The target is a bacterial ChrR-like cupin domain-containing protein, and the sequence here may be a single domain of it. Its site spans strands, loops and short helical stretches, mixing nonpolar and charged side chains with exposed backbone.

Target sequence: MPKGPATNADMSSTLFDYPWKEVGKERKGPIPGIKEQLLAADPETGAYTRIVRFEPGFKFDRALCHEFWEELYIIDGHMMDNGTNRLYTKGAYALRPAGVPHGPFGTDLGCVILETTWFDKTWYEQKIRGEKG

Starting design, an 81-residue minibinder: MKKAKDYSDEDLEKLADKVVERLDTPPGTVFFGPPPSLKKVIERFLEGVLDKEGVELSEEDFEEVAERVIDKLEDEGAPFI

Modelled complex:
């Protein structure tokens, strides 16, 4: 299912003109040190494209795992992958397969990332049914 | 199929446990993604569990089970970022 625009705005300068929103506000409160600009979403699957800003000193002490594939591109700053001891800086690209743990992550100086996600329908539906592909 | 059966709190909790088990999040990891994406994933997995169990839930019970799954994942430390 295709992603559609999450905003009607002309986004020629999103980092400066488009508002940053808190993450996690509708649950147990905003997560400190993270804000987002949601650019596109698939309302059926929840696949998304967003820009995420991590404040200086952000750290998360556990690896992440999710049911979607994720591409990311570092727009600014840096992010440390403490699971692989790899430092990602401005211009870096990473691809995160569904179901594979990655991180933990942290940044001393902050980071701005473009994230885009999608579902591998075959793998995803097989896991949903309890089948191991 | 008729919706004559009332599901107990224990029934709903058991279904939520099955969804968490089906997600099979690796030990020491958490789900990553904004809350709306997580909710869609949880609902899809709940649909899969219900289909396998042959269970139909009211809209209210469906949303209750999904909320319990979210709570269980948050209790395991998922920040939903």
């Amino acid at each position: 299912m295709p992603k559609g625009p999450a905003t009607n705005a002309d986004m020629s300068s999103t980092l400066f003109d488009y508002p940053w929103k808190e993450v996690g506000k509708e649950r147990k409160g905003p997560i400190p040190g993270i804000k987002e600009q949601l650019l596109a979403a698939d309302p059926e699957t929840g696949a998304y494209t967003r820009i995420v800003r991590f404040e200086p000193g952000f750290k998360f002490d556990r690896a992440l795992c999710h049911e979607f594939w994720e591409e990311l591109y570092i727009i600014d700053g840096h992010m440390m992958d403490n699971g692989t001891n790899r430092l990602y800086t401005k211009g870096a690209y990473a691809l995160r397969p569904a179901g594979v743990p990655h991180g933990p992550f942290g940044t001393d100086l902050g980071c701005v990332i473009l994230e885009t996600t999608w579902f591998d329908k075959t793998w995803y539906e097989q896991k949903i049914r309890g089948e191991k592909g | 199929m008729k919706k004559a059966k009332d599901y107990s709190d224990e029934d709903l909790e058991k279904l939520a446990d099955k969804v968490v088990e089906r997600l099979d999040t690796p030990p020491g990891t958490v789900f990553f993604g904004p809350p709306p994406s997580l909710k869609k994933v949880i609902e899809r997995f709940l649909e899969g569990v219900l289909d396998k169990e042959g269970v139909e839930l009211s809209e209210e019970d469906f949303e209750e089970v999904a909320e319990r799954v979210i709570d269980k994942l948050e209790d395991e430390g998922a920040p939903f970022i």

Every structure and binding outcome here is predicted by computation, and none is measured.

At the start, a binder loop runs along target residues A63 to H66. The binder's second helix meets the target around Y48 and Y124 to I128, and its third helix faces target R27 and K28. Substitutions always refer to the binder. Each mutant is compared with the parent sequence, the best design so far, which changes only where stated.

Would Y7L and T29V hurt how this binder sticks to the target?

Result: Yes, they are predicted to hurt badly, and no reliable complex emerges. In the parent, loop residue T29 rests against target A63 and P101, while Y7, in another loop, has no lasting contact. Valine keeps threonine's shape but lacks its hydroxyl. Either substitution might disturb the binder's own conformation, but the contacts do not explain the loss.

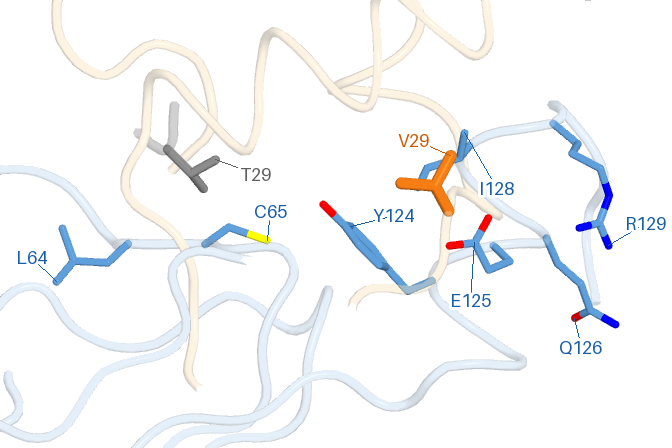
T29V laid onto the parent's pose near target L64, C65 and I128, with the old side chain gray, the new one orange and target residues blue. Here and below, any dashes link polar atoms that lie close in one sampled model; only those that persist from model to model count as bonds in the text.

Are V30R and P35V good or bad for binding?

Result: Very bad, by prediction, with no dependable pose. Binder V30 lies against target F60 and R62 and forms backbone hydrogen bonds with A63 and C65. Binder P35, early in the second helix, touches target E26. An arginine at 30 would bring bulk and like charge beside target R62, a plausible problem.

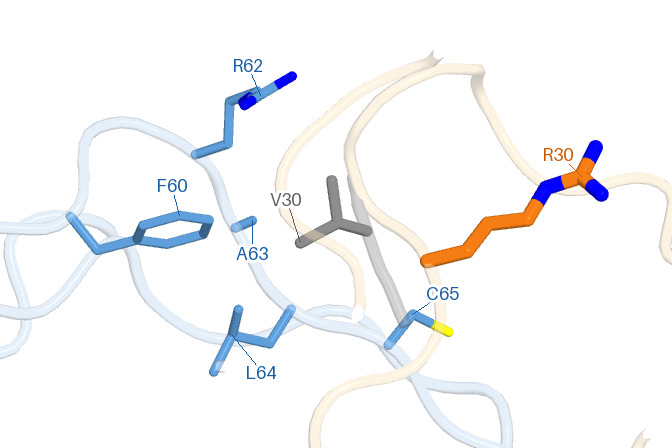
V30R laid onto the parent's pose, with target F60, R62 and C65.

Do P26G, P35R and D71N reduce binding to the target?

Result: Yes, predicted binding falls sharply, and the pose shifts. Glycine gives up the packing of binder loop residue P26 on target C65 and P101. In the third helix, neutral N71 only grazes target R27, where D71 forms a salt bridge. Binder R35 gains a salt bridge to target E36 but sits close to the like charge of R50, which may offset it.

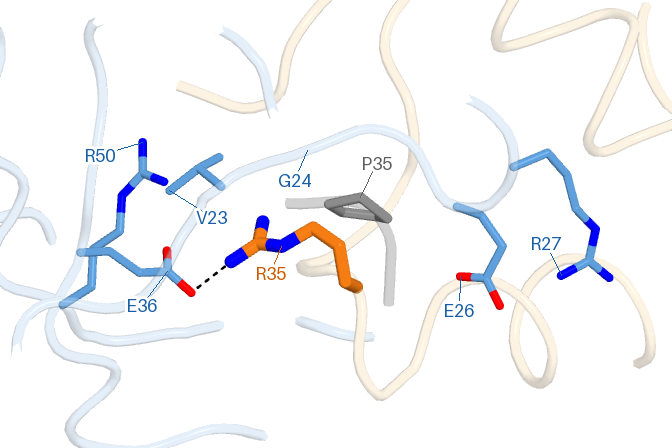
P35R with target E26, E36 and R50.

Is the P35V, K52L mutant better than, worse than or the same as the parent sequence?

Result: About the same in predicted binding. Binder V35 touches target R27 instead of E26. In the second helix, L52 reaches target I128, where K52 has no regular partner. Elsewhere contacts are traded, with binder V30 leaving target F60 and binder F32 meeting target R50. Since P35V is tolerated here, V30R becomes the likelier culprit in the earlier pair.

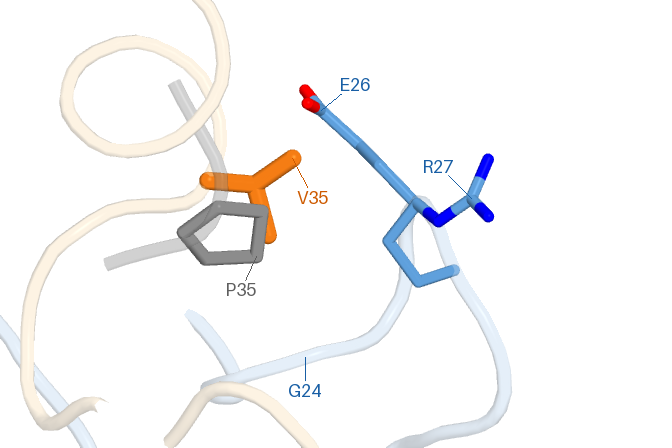
P35V with target G24, E26 and R27.

What impact do V30I, K40Q and R44K have on binding strength?

Result: Predicted strength decreases greatly, and the binder finds no trustworthy placement. In the parent's second helix, K40 hydrogen-bonds to the backbone of target P43, while R44 pairs with target E125 and leans on I128. Glutamine drops a charge, lysine lacks arginine's broad bonding group, and isoleucine enlarges the side chain facing target F60. These modest changes may add up.

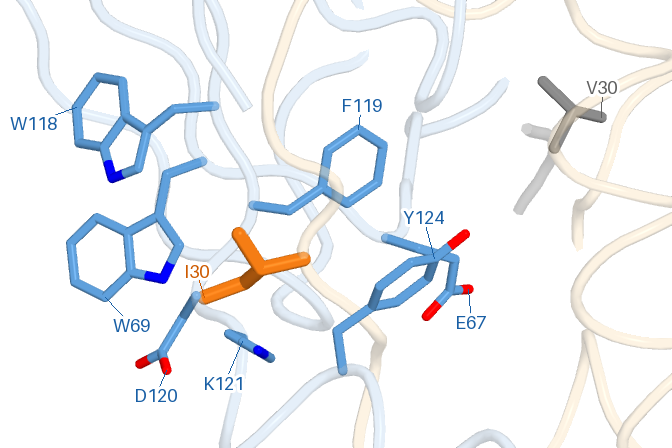
V30I laid onto the parent's pose, with target E67, F119 and Y124.

How would you characterise the binding outcome of F45E, D71N and D75S?

Result: Severely impaired binding is predicted, without a credible pose. The parent's F45, in the second helix, nestles among target E67, Y124, K127 and I128. Glutamate would replace that ring with an acid beside target E67. The other substitutions remove the charges that pair with target R27 and K28, so two separate patches probably suffer.

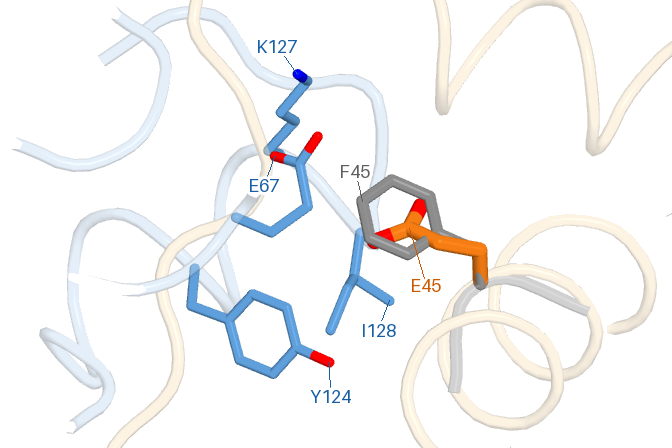
F45E laid onto the parent's pose, with target E67, Y124, K127 and I128.

Would R22K and V55I weaken the binder's hold?

Result: Yes, they are expected to weaken it greatly, leaving the pose uncertain. Binder R22, in the first helix, hydrogen-bonds to the backbone of target I128 and touches G130. Lysine keeps the charge but may miss that geometry. Binder loop residue V55 has no stable target contact, so any effect there is probably indirect.

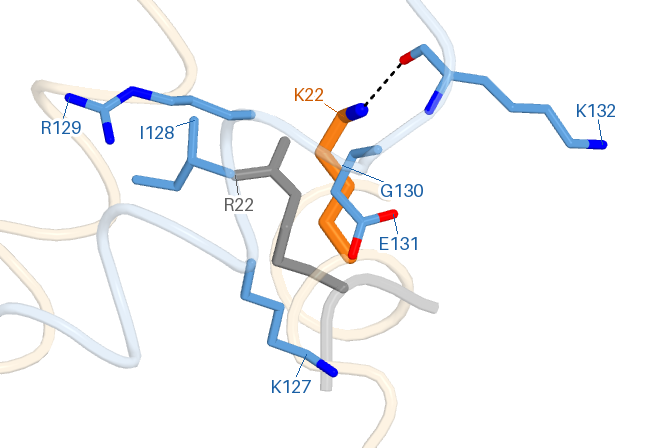
R22K with target K127, I128 and G130.

Are V30F and S37L good or bad for binding?

Result: Bad, in the prediction. Binder F30 keeps its contact with target R62 and its backbone bond to C65, but loses F60 and the bond to A63. In the second helix, L37 touches target A41, P43 and Y48 but cannot make serine's hydrogen bond to the G46 backbone. Binder P26 also leaves target C65 and P101. The added bulk seems to displace the loop.

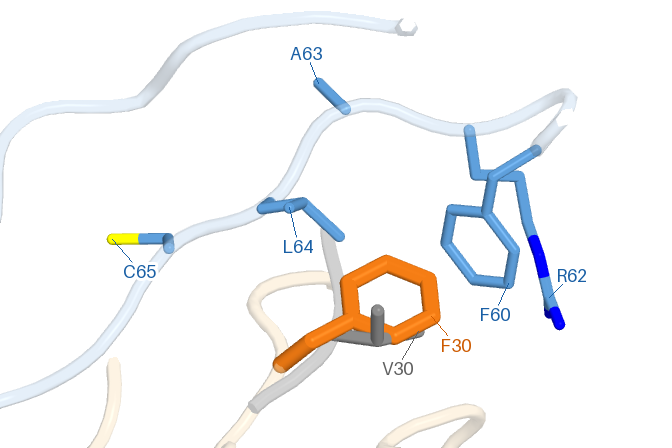
V30F with target F60, R62, A63 and C65.

Do F32A, D61T and I70L reduce binding to the target?

Result: No, they are predicted to increase it, and this mutant becomes the parent sequence. Loop residue A32 gives up the ring's contact with target H66 but keeps L64 and the backbone bond to C65. In the third helix, position 61 stays clear of the target, and L70 only brushes target R27, which I70 lies against. Binder E74 gains hydrogen bonds to the backbone of target K28 and G29, and binder P79 reaches target L64. Smaller or reshaped side chains may let the binder settle closer, though no single substitution can be credited.

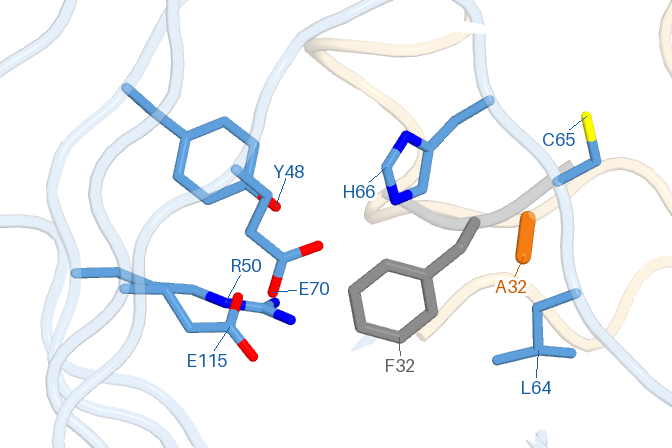
F32A with target L64, C65 and H66.

Is the F31Y, K40Y, L70R mutant better than, worse than or the same as this parent sequence?

Result: Much worse by prediction, with no convincing complex. The parent's loop residue F31 contacts target H66 and E67, and its K40 lies along target T45 and G46. The tyrosines add a hydroxyl at the first spot and a rigid ring at the second. An arginine at 70 could also be repelled by target R27.

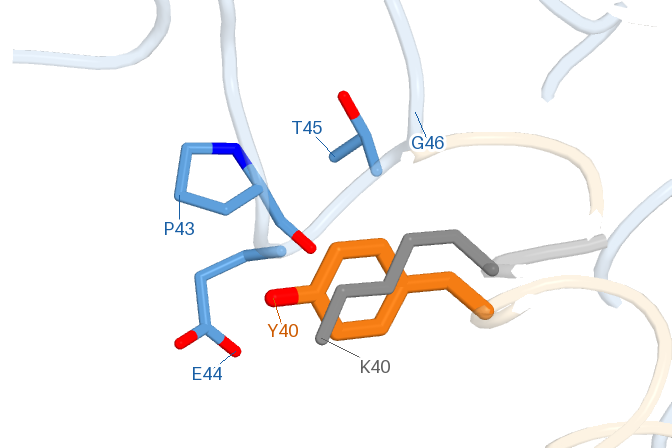
K40Y with target P43, T45 and G46.

What impact do V30Y, P34M and F45I have on binding strength?

Result: Modelled strength decreases steeply, and no pose is reliable. All three alter packing residues of the binder: V30 against target F60 and R62, loop residue P34 against Y48 and R50, and F45 against Y124 and its neighbours. Tyrosine may crowd the first site, methionine loosens the backbone, and isoleucine offers less surface than a ring.

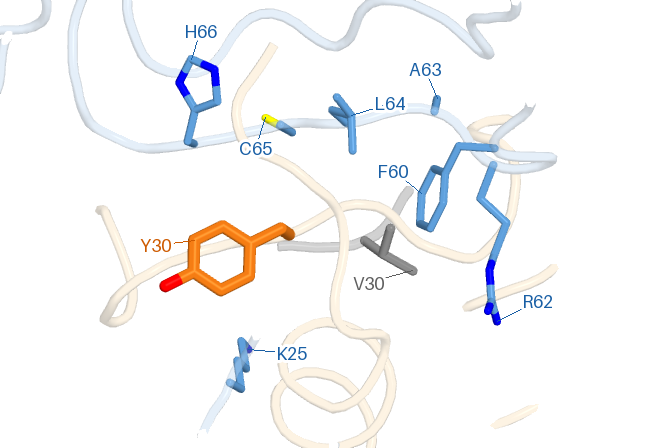
V30Y with target F60, R62 and C65.

How would you characterise the binding outcome of G28N, A32G and K40E?

Result: Predicted binding is heavily impaired, with no settled pose. Binder loop residue G28 just skims target R62 and A63, and asparagine may not suit its backbone shape. Glycine at 32 removes the methyl group facing target L64 and adds flexibility. Glutamate at 40 reverses the charge beside target T45 and G46, close to acidic E44.

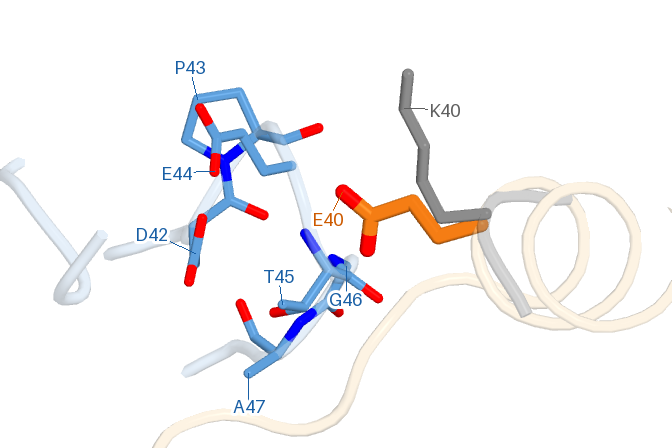
K40E laid onto the parent's pose, with target E44, T45 and G46.

Would L70N, D71F and P79G hurt how this binder sticks?

Result: Yes, they are predicted to hurt a great deal, and the complex cannot be placed with confidence. Binder D71 loses the charge that pairs with target R27, and P79, in the tail, loses the ring that covers target I31, F60 and L64. Binder L70 hardly meets the target, though asparagine could weaken its helix.

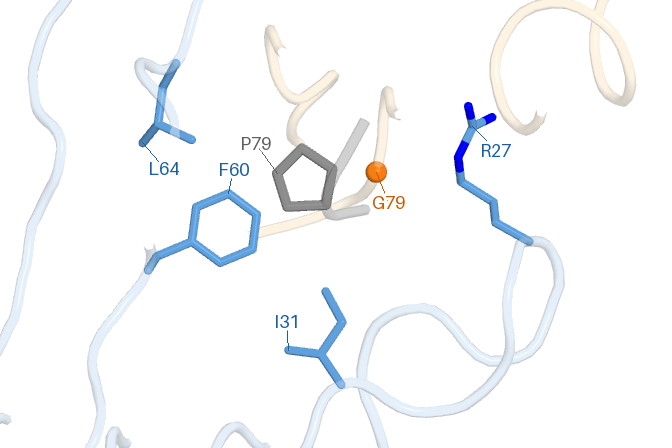
P79G with target I31, F60 and L64.

Are R22Y, F31V and P34W good or bad for binding?

Result: Very bad in the model, which gives no firm pose. Tyrosine is unlikely to reproduce binder R22's bond to the target I128 backbone. Valine may be too short to reach target H66 as binder F31 does, and tryptophan may overfill the space by target Y48 and R50.

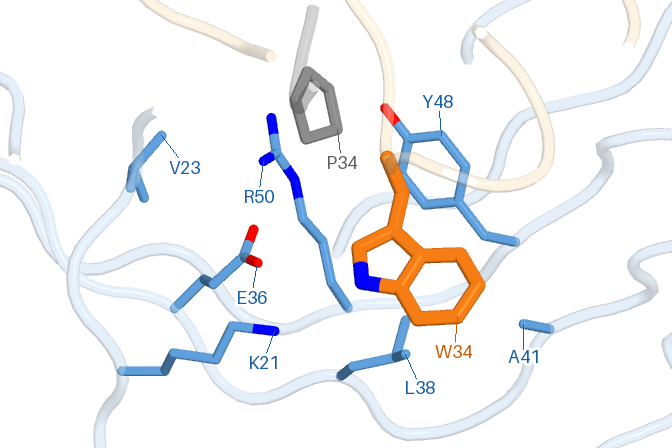
P34W with target E36, Y48 and R50.

Do L23F and T29E reduce binding to the target?

Result: Yes, predicted binding drops far, leaving no believable placement. Binder L23, in the first helix, bonds to target K127 through its backbone, so a larger ring could matter by shifting that backbone. Glutamate at 29 puts a charge where threonine rests on nonpolar target A63 and P101.

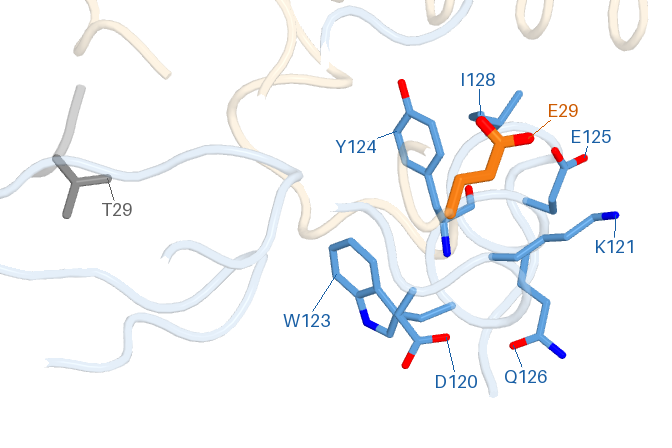
T29E laid onto the parent's pose, with target Y124, E125 and I128.

Is the R22S, E67Q, E74L mutant better than, worse than or the same as the parent sequence?

Result: Predicted binding is far worse. Binder S22 loses the hydrogen bond to target I128. In the third helix, Q67 and L74 both forfeit salt bridges to target R27, although L74 still touches it and bonds to target K28 through its backbone. New contacts, such as binder V41 with target F68, apparently do not compensate.

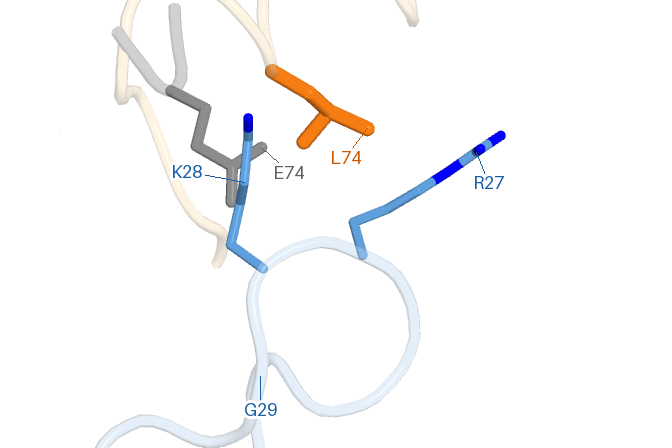
E74L with target R27, K28 and G29.

What impact do T25V and F31L have on binding strength?

Result: Predicted strength increases, and both substitutions are kept. Binder loop residue V25 lightly touches target C65, where threonine has no regular contact. Binder L31 contacts target C65 and H66 instead of H66 and E67, and binder L23 now reaches target E67. Leucine may fit better than a ring while reaching farther than valine, but its effect cannot be separated from that of T25V.

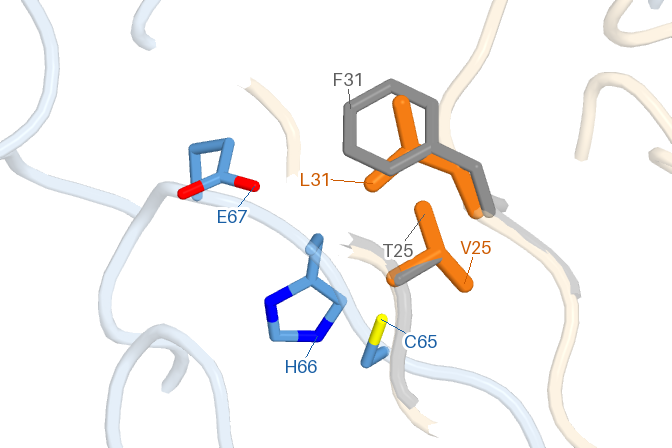
F31L and T25V with target C65, H66 and E67.

The best design overall carries T25V, F31L, F32A, D61T and I70L. It is predicted to bind far better than the start, with a confidently modelled interface.

Final sequence: MKKAKDYSDEDLEKLADKVVERLDVPPGTVLAGPPPSLKKVIERFLEGVLDKEGVELSEETFEEVAERVLDKLEDEGAPFI

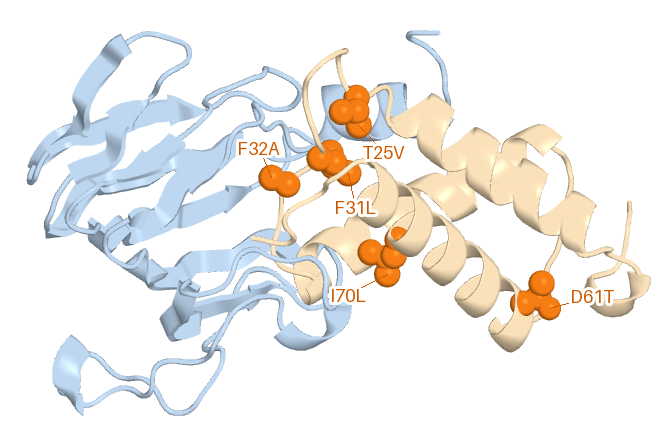
The whole final complex, with the target pale blue, the binder pale orange and the side chains that differ from the start as orange spheres.

Against this target, the predictions favor a binder loop whose backbone hydrogen-bonds to target A63 and C65, with modest nonpolar side chains: valine at 30, leucine at 31 and alanine at 32. They favor binder prolines at 26, 34 and 79, facing target P101, Y48 and I31 respectively, and a phenylalanine at 45 against target Y124 and I128. Binder E67, D71 and E74 supply acids around target R27, while binder R22 and R44 engage the target I128 backbone and E125. Binder S37 and K40 lie beside target G46.

The predictions weigh against enlarging binder V30, replacing R22 or F45, removing the acids around target R27, and placing positive charge beside target R27, R50 or R62. Because every mutant combines substitutions, these preferences are inferences from groups of changes.